Reading a minibinder's interface with a DUF4262 protein

The surface we are covering is a patchwork of loops, strands and short helical stretches, where aromatic and aliphatic side chains lie among acidic residues and exposed backbone. It belongs to a DUF4262 domain-containing protein from Capnocytophaga sp. oral taxon 326, and our binder is a helical miniprotein of 92 residues. Every structure and outcome here is computed, and none is measured.

Here is the target: MANQYINKLTSDIEKYGFGVIMVPQTDYLPSFAYTVGLWKSYKHPELITLGMPIDILHTILNTVAFEGVKKGKSIEIGKNYRGVLEKHPVQFLTVDKRNIPDYFGQAINYYQTADFPALQLIWPDDKGGIPL

And here is the starting binder: SAERVKKIFLEFLDGLKKYVDEEDDRNFQIVAVGFANAVSTEKYKSKDPKIKKVLEEMFIIIDNYLREPEKITNEKVYEKMKSLTEEFIKLL

Co-folded model of the target and the binder:
């Protein structure tokens, strides 16, 4: 069987302006996903979200990137946004610079630095995550 | 901490082994991507050139596999990652 989940990060960045990395759960961290390329392509912070099955996290990040970032919309920290999750608003929080190396390994490899901004997508009342 | 990093790497390695044994290519690849992320994080954080070299070798194996998975079996990927993980742990 062909391996249908090939990571084509550089190709996706060239084609779509970004790619998405999905990281499965470990004993120390919930599953999470994050973007690579939004900073290079659009001068927009990279996005990270955690705490749901990785396919759902992937869909969430693609929705925000295609319907928001690529359309030139900016994100206000702490503002409630609707239309990303069916029943919950989402908010965005700044990712602490000190935590970027712990999560964004392939973004660091792509940029050859950890010096890029990132925002965490969260939602209330569930696995919206602890601020990073 | 070095002990936390060791346990994370061993957990990813165990995941690769599990999905070799189960013949589950999809989940094997998902674990492999996560492992490459952990490798990249530790390569950035380390200041030891010997550790960085081992981590770079680990990344290259997974990256090559994901680009051309037909050129190497999942079992062989697991074996190479196991050997390099053991070397990495000795350097911690």
């Amino acid at each position: 069987m062909a391996n249908q989940y090939i990571n084509k990060l550089t190709s996706d960045i060239e084609k779509y302006g970004f790619g998405v990395i999905m990281v499965p759960q470990t004993d120390y961290l919930p599953s999470f996903a994050y973007t690579v390329g939004l900073w290079k392509s659009y001068k927009h912070p990279e996005l990270i979200t955690l705490g749901m099955p990785i396919d759902i996290l992937h869909t969430i990040l693609n929705t925000v990137a295609f319907e928001g970032v690529k359309k030139g919309k900016s994100i206000e920290i702490g503002k409630n946004y609707r239309g990303v999750l069916e029943k919950h608003p989402v908010q965005f929080l700044t990712v602490d610079k000190r935590n970027i190396p712990d999560y964004f390994g392939q973004a660091i490899n792509y940029y050859q630095t950890a010096d890029f901004p990132a925002l965490q997508l969260i939602w209330p009342d569930d696995k919206g995550g602890i601020p990073l | 901490s070095a002990e936390r990093v060791k346990k994370i790497f061993l957990e990813f390695l165990d995941g690769l082994k599990k999905y070799v044994d189960e013949e589950d290519d999809r989940n094997f690849q998902i674990v492999a991507v996560g492992f490459a992320n952990a490798v990249s994080t530790e390569k950035y954080k380390s200041k030891d050139p010997k550790i960085k070299k081992v981590l770079e070798e680990m990344f290259i194996i997974i990256d090559n596999y994901l680009r051309e998975p037909e050129k190497i079996t999942n079992e062989k990927v697991y074996e190479k990652m196991k050997s390099l993980t053991e070397e990495f742990i000795k350097l911690l």

Each mutant is made from the best design so far and compared with it. Edits always refer to the binder.

Mutant 1. Introducing R4L and I8F into the binder sharply lowers its predicted affinity. In the starting design, R4 and I8 of the first helix both rest against the target's Y28. Leucine and phenylalanine look like reasonable partners for a tyrosine, yet the mutant cannot be placed reliably on the target. We cannot tell which edit is responsible, and we keep neither.

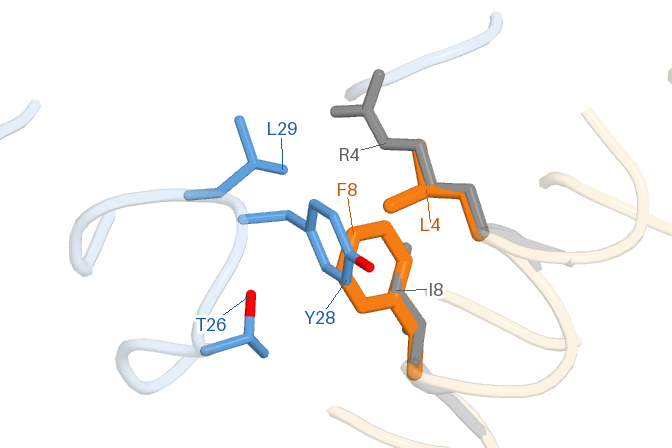
R4L and I8F, laid onto the earlier pose near the target's T26, Y28 and L29, with old side chains gray, new ones orange and target residues blue. The close-ups each come from a single predicted structure, whose polar contacts are dashed; a bond that most other predictions lack is treated as absent in the text.

Mutant 2. There is reason to expect that E11D and V33A together make binding stronger. In the first helix, the shorter D11 keeps a hydrogen bond to the backbone of target D27 but gives up packing against T26 and D27. In the second, V33 only grazes the target, whereas A33 makes a backbone hydrogen bond to its Q106. We cannot yet divide the credit, and both edits go forward.

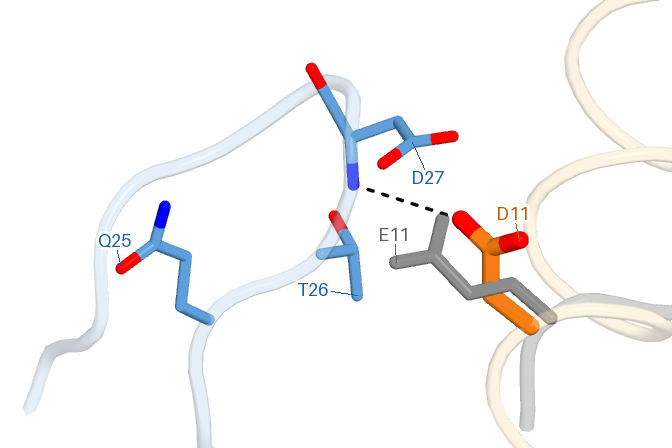
E11D beside the target's Q25, T26 and D27.

Mutant 3. When S40N is applied, the modelled binding weakens. Serine and asparagine alike lie against the target's G105 from the second helix. Next door, the binder's T41 gains contact with target D102 but loses its hydrogen bond to the backbone of P101. Perhaps asparagine unsettles the local fit without adding anything of its own. Serine stays.

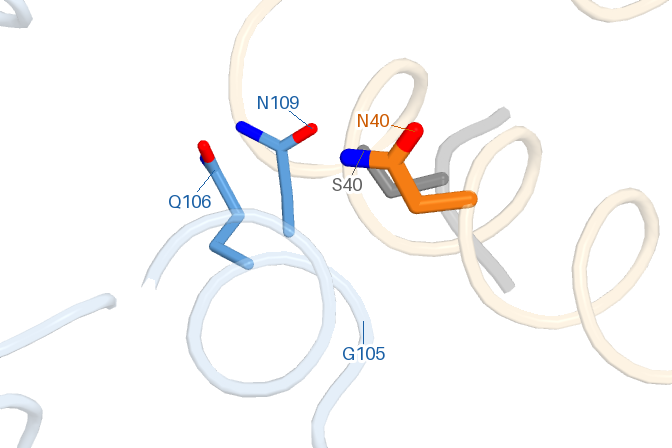
S40N with the target's G105, Q106 and N109.

Mutant 4. Once R4Q is in the sequence, predicted affinity is much lower. Glutamine still touches the target's Y28, so the contacts do not explain the drop. Arginine's positive charge may matter beside an aromatic ring and the acidic D27, but that is an inference. We keep R4.

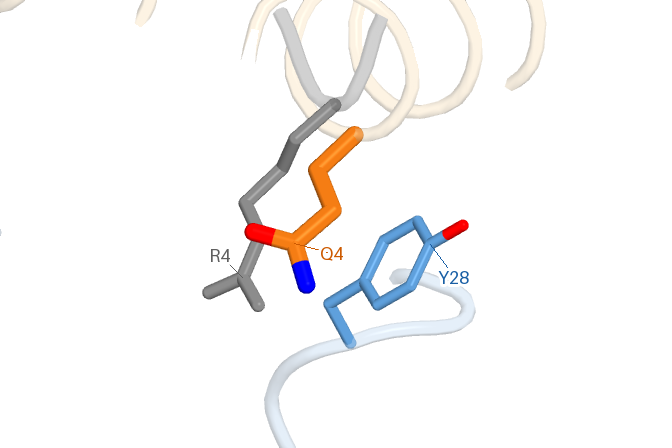
R4Q next to the target's Y28.

Mutant 5. The A33V substitution greatly reduces computed affinity. It undoes one edit from mutant 2, so it isolates the value of alanine here. Valine keeps the backbone hydrogen bond to target Q106, so that bond is not the difference. Elsewhere, the binder's I8 leaves target Y28, while its K7 gains a salt bridge to D27. A branched side chain probably changes how the second helix sits, and alanine stays.

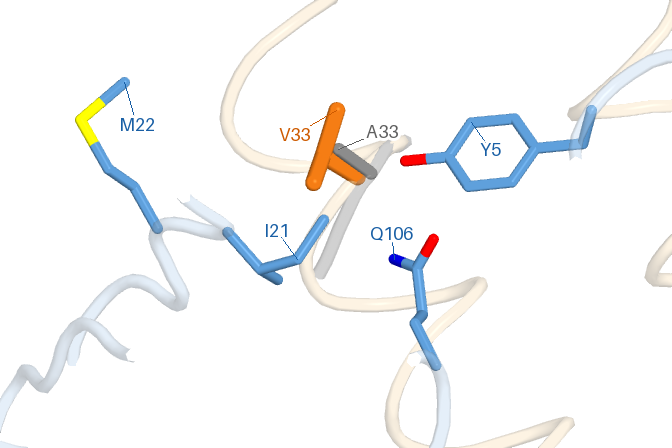
A33V among the target's Y5, I21, M22 and Q106.

Mutant 6. Introducing G34E into the binder lowers its predicted affinity drastically. G34, in the second helix, just brushes the target's M22, V23 and P24, and with glutamate no dependable complex emerges. A long, charged side chain probably finds neither room nor a partner against this hydrophobic stretch. A residue with little contact may matter for the space it leaves, and we retain glycine.

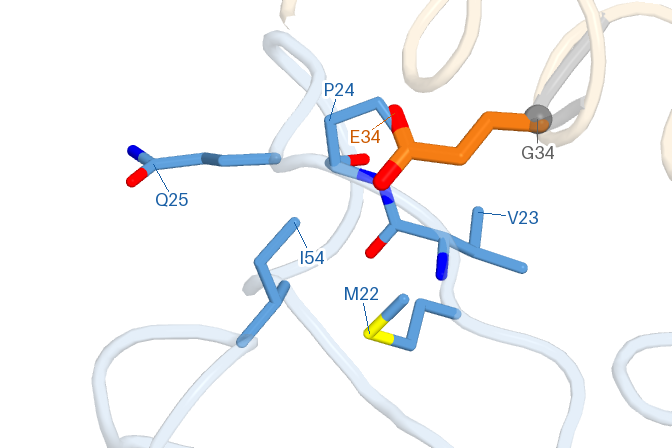
G34E, laid onto the earlier pose, with the target's M22, V23, P24 and I54.

Mutant 7. We should expect N37Q and E70K together to make binding far weaker. N37, in the second helix, hydrogen bonds to the target's Y34 and to the backbone of Y103, G105 and Q106. E70, in a loop, only skims target N3. The mutant has no trustworthy placement. I suspect that glutamine's extra carbon puts the amide out of register, but the edits are not separated, and both are dropped.

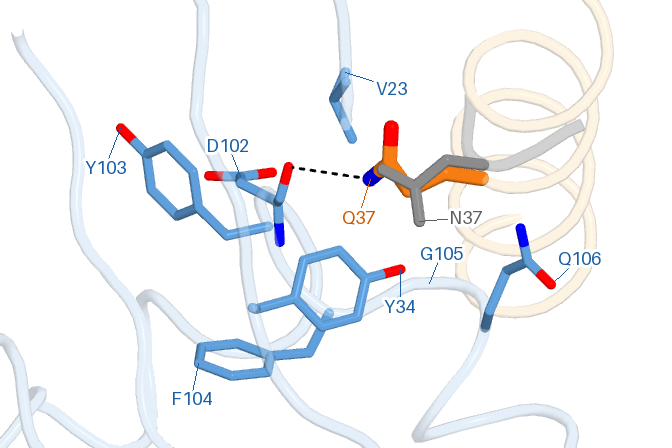
N37Q with the target's V23, Y34 and Y103 through Q106.

Mutant 8. When D11E is applied, binding is predicted to strengthen. Both acids hydrogen bond to the backbone of target D27, and both sit near its negative charge, but glutamate also reaches T26. That extra reach may explain the gain. We carry E11 forward, and can now assign the benefit in mutant 2 to V33A.

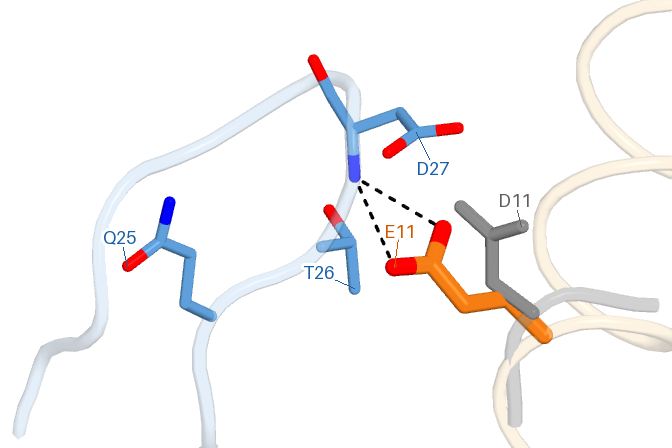
D11E alongside the target's Q25, T26 and D27.

Mutant 9. With T41I in the sequence, computed affinity is higher. Threonine, in the second helix, hydrogen bonds to the backbone of target P101. Isoleucine gives up that bond and nestles against D102, Y103 and G105, while the binder's K45 gains contact with P101. Some packing by binder I30 and N37 is lost, but the broader nonpolar contact seems to be worth more. This becomes the best design so far.

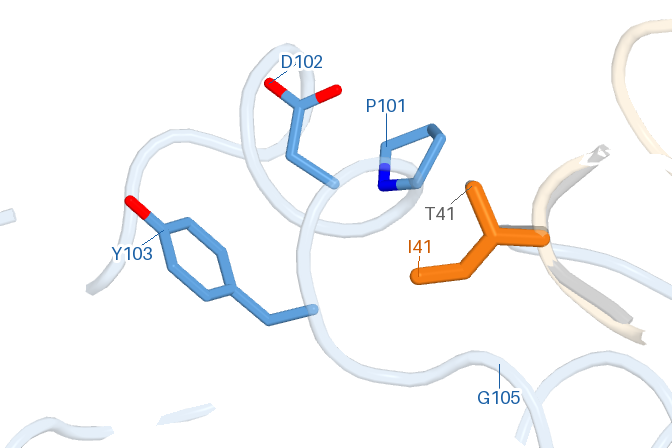
T41I against the target's P101, D102, Y103 and G105.

Mutant 10. The E11L substitution severely reduces predicted affinity. Leucine removes the like-charge pairing with target D27, but it cannot hydrogen bond to that residue's backbone. It only grazes the target's Q25 to D27, and the binder shifts position. The polar link appears to help hold the first helix in place, so E11 stays.

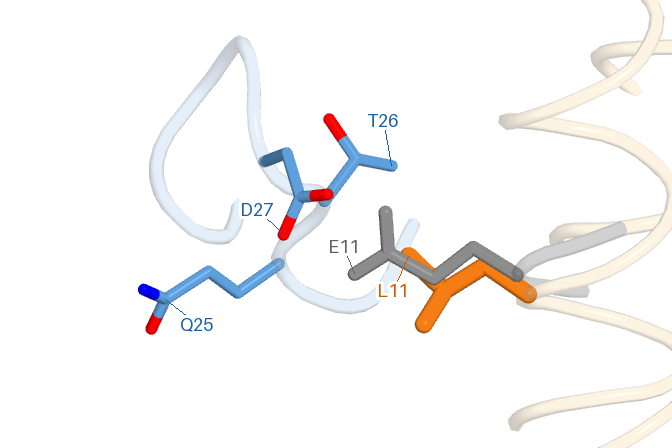
E11L near the target's Q25, T26 and D27.

Mutant 11. Introducing R4F and F59T into the binder lowers its modelled affinity. Phenylalanine at position 4 still lies against the target's Y28. In the third helix, F59 leans on target N109, while the smaller threonine makes no lasting contact. Losing the arginine, losing that ring, or both could account for the result, and we take neither edit.

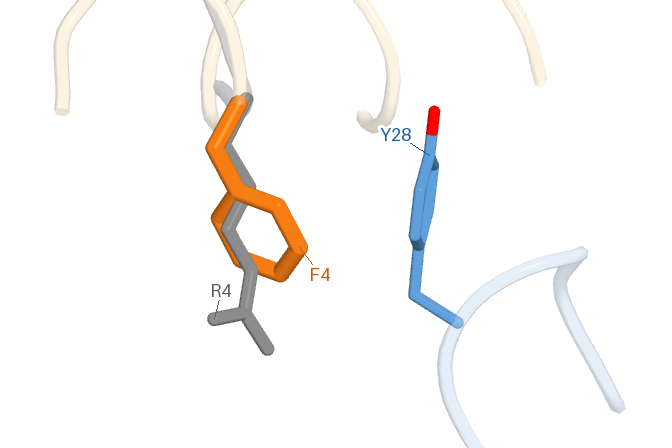
R4F beside the target's Y28.

Mutant 12. E11Q and S40L together are expected to make binding neither stronger nor weaker. Q11 keeps the backbone hydrogen bond to target D27, adds a bond to its side chain and removes the charge repulsion. L40 extends from target G105 to Q106 and N109. However, binder A33 loses its bond to Q106, and I41 its contact with G105. Gains and losses may cancel, and the best design so far stands.

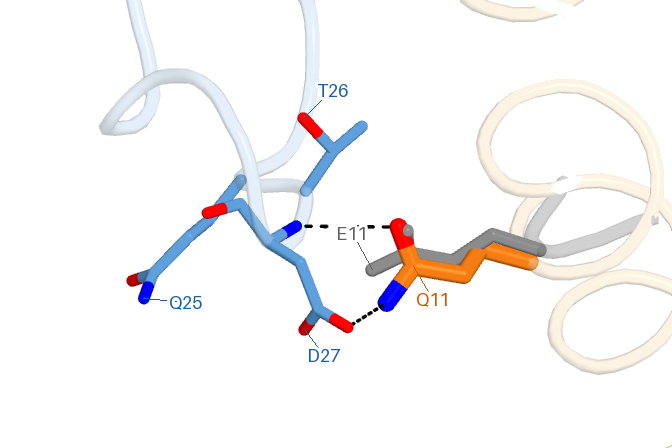
E11Q with the target's Q25, T26 and D27.

Mutant 13. When F12Q is applied, the predicted hold on the target weakens. F12, in the first helix, covers the target's P24 and T26, whereas glutamine merely brushes T26. An aromatic face suits a proline ring, and a flexible amide is probably a poor substitute. We keep phenylalanine.

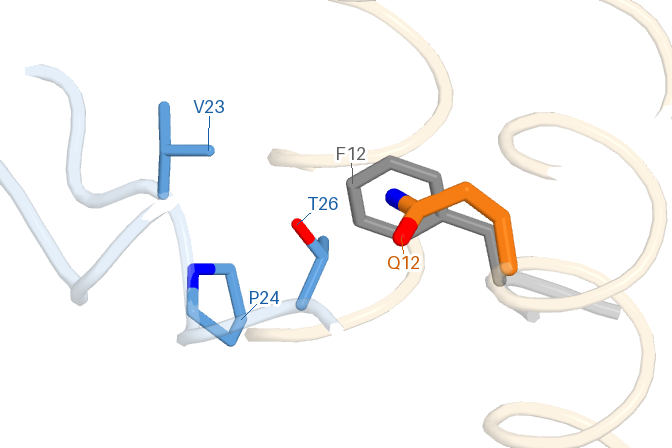
F12Q near the target's V23, P24 and T26.

Mutant 14. Once K7R and E11Y are in the sequence, affinity is predicted to be lower. K7, in the first helix, rests on the target's Y28, but arginine finds no stable partner. Y11 still touches target T26 but lacks the hydrogen bond to the D27 backbone. That echoes the leucine result, although either edit could contribute, and both are left behind.

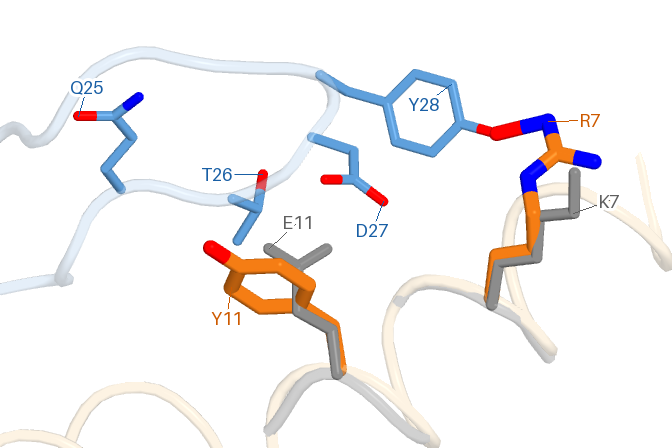
K7R and E11Y along the target's Q25 through Y28.

Mutant 15. The N37P substitution cuts computed affinity steeply. Proline has no side-chain amide to bond with the target's Y34 or the backbone of Y103, G105 and Q106, and no credible bound arrangement is found. It also tends to bend helices, so the damage may involve the fold as well as the interface. N37 stays.

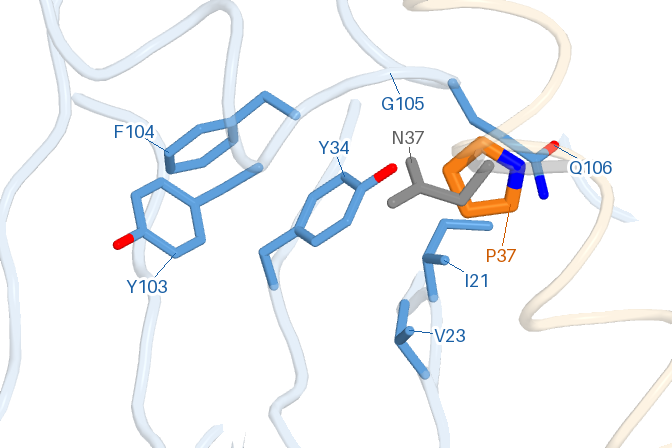
N37P, laid onto the earlier pose, with the target's V23, Y34 and Y103 through Q106.

Mutant 16. Introducing K45R into the binder keeps its predicted affinity about where it is. From the second helix, either side chain forms a salt bridge with the target's D102. Arginine gives up contact with target P101, and binder I41 loses touch with D102, at little apparent cost. The shared positive charge seems sufficient, and we stay with lysine.

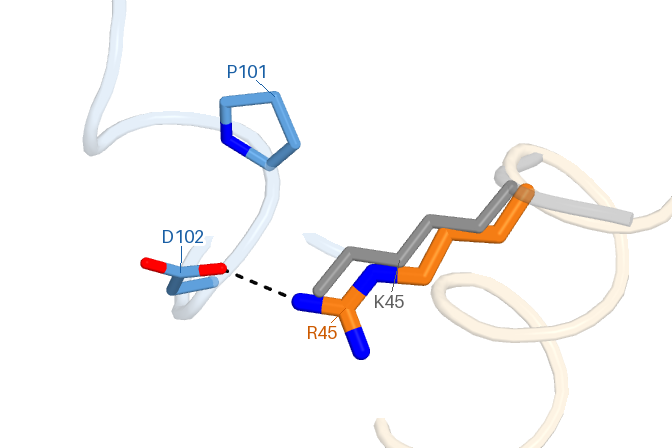
K45R with the target's P101 and D102.

Mutant 17. There is reason to expect that K43Q leaves binding much the same. Lysine and glutamine, in the second helix, each make only glancing contact with the target's N109. Binder I41 loses contact with target G105, to little effect. The charge at position 43 seems to matter little, and we leave K43 in place.

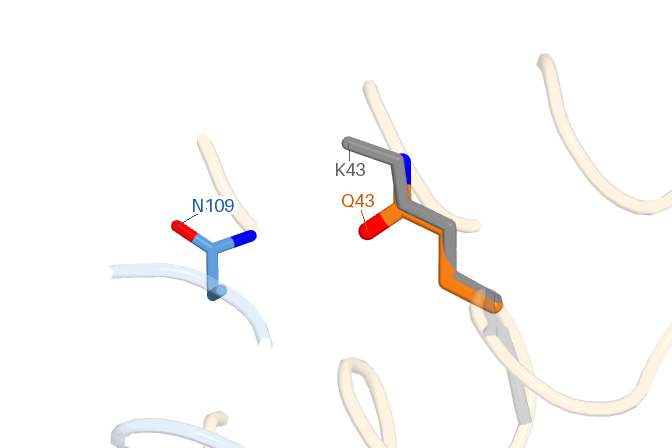
K43Q beside the target's N109.

Mutant 18. When R67D is applied, modelled binding strengthens. R67, in the third helix, only skirts the target's I6, N7 and K8, while aspartate settles against K8. Binder D25 and Q29 also gain hydrogen bonds to the backbone of target N3. Replacing a positive charge with a negative one beside a lysine plausibly helps the target's N-terminal segment lie against the binder. We keep D67.

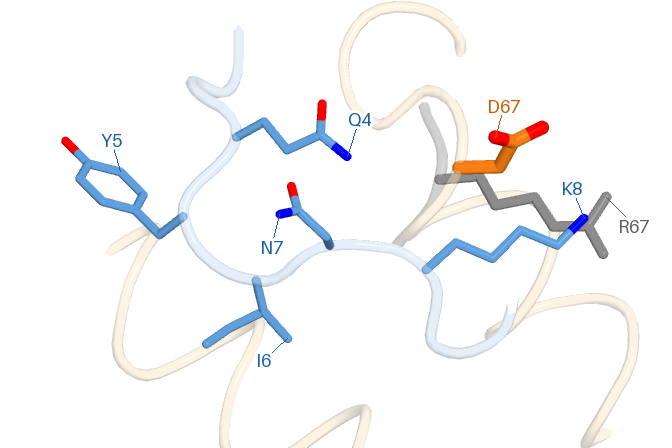
R67D along the target's Q4 through K8.

That makes mutant 18 the best design overall. It differs from the start by V33A, T41I and R67D, and it is predicted to bind far more strongly, with a confidently modelled interface.

Its sequence is: SAERVKKIFLEFLDGLKKYVDEEDDRNFQIVAAGFANAVSIEKYKSKDPKIKKVLEEMFIIIDNYLDEPEKITNEKVYEKMKSLTEEFIKLL

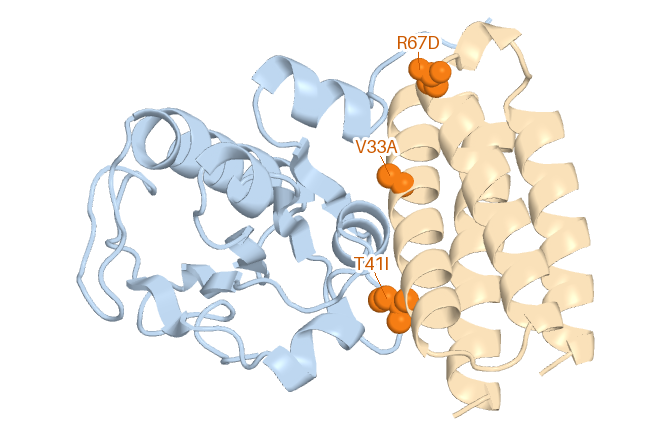
The whole final complex, with the target pale blue, the binder pale orange and the side chains that differ from the start as orange spheres.

So what does this target want from a binder? At the center, the predictions favor a second helix with alanine at 33, glycine at 34 and asparagine at 37, whose amide bonds to the target's Y34 and nearby backbone. Farther along, they favor nonpolar isoleucine at 41 against target Y103 and G105, and either lysine or arginine at 45 opposite D102.

In the first helix, they favor arginine at 4 beside target Y28, an aromatic ring at 12 over P24, and a long polar side chain at 11 that bonds to the D27 backbone. Glutamate serves there, and glutamine may too, though we see it only with a second edit. In the third helix, they favor aspartate at 67 near target K8, which also forms a salt bridge with binder D63.

The predictions argue against added bulk at 33 or 34, replacing N37, asparagine at 40, leucine at 11, and glutamine at 4 or 12. Throughout, they favor side chains matched to the local space and chemistry, even where that means giving up a hydrogen bond or tolerating a nearby like charge.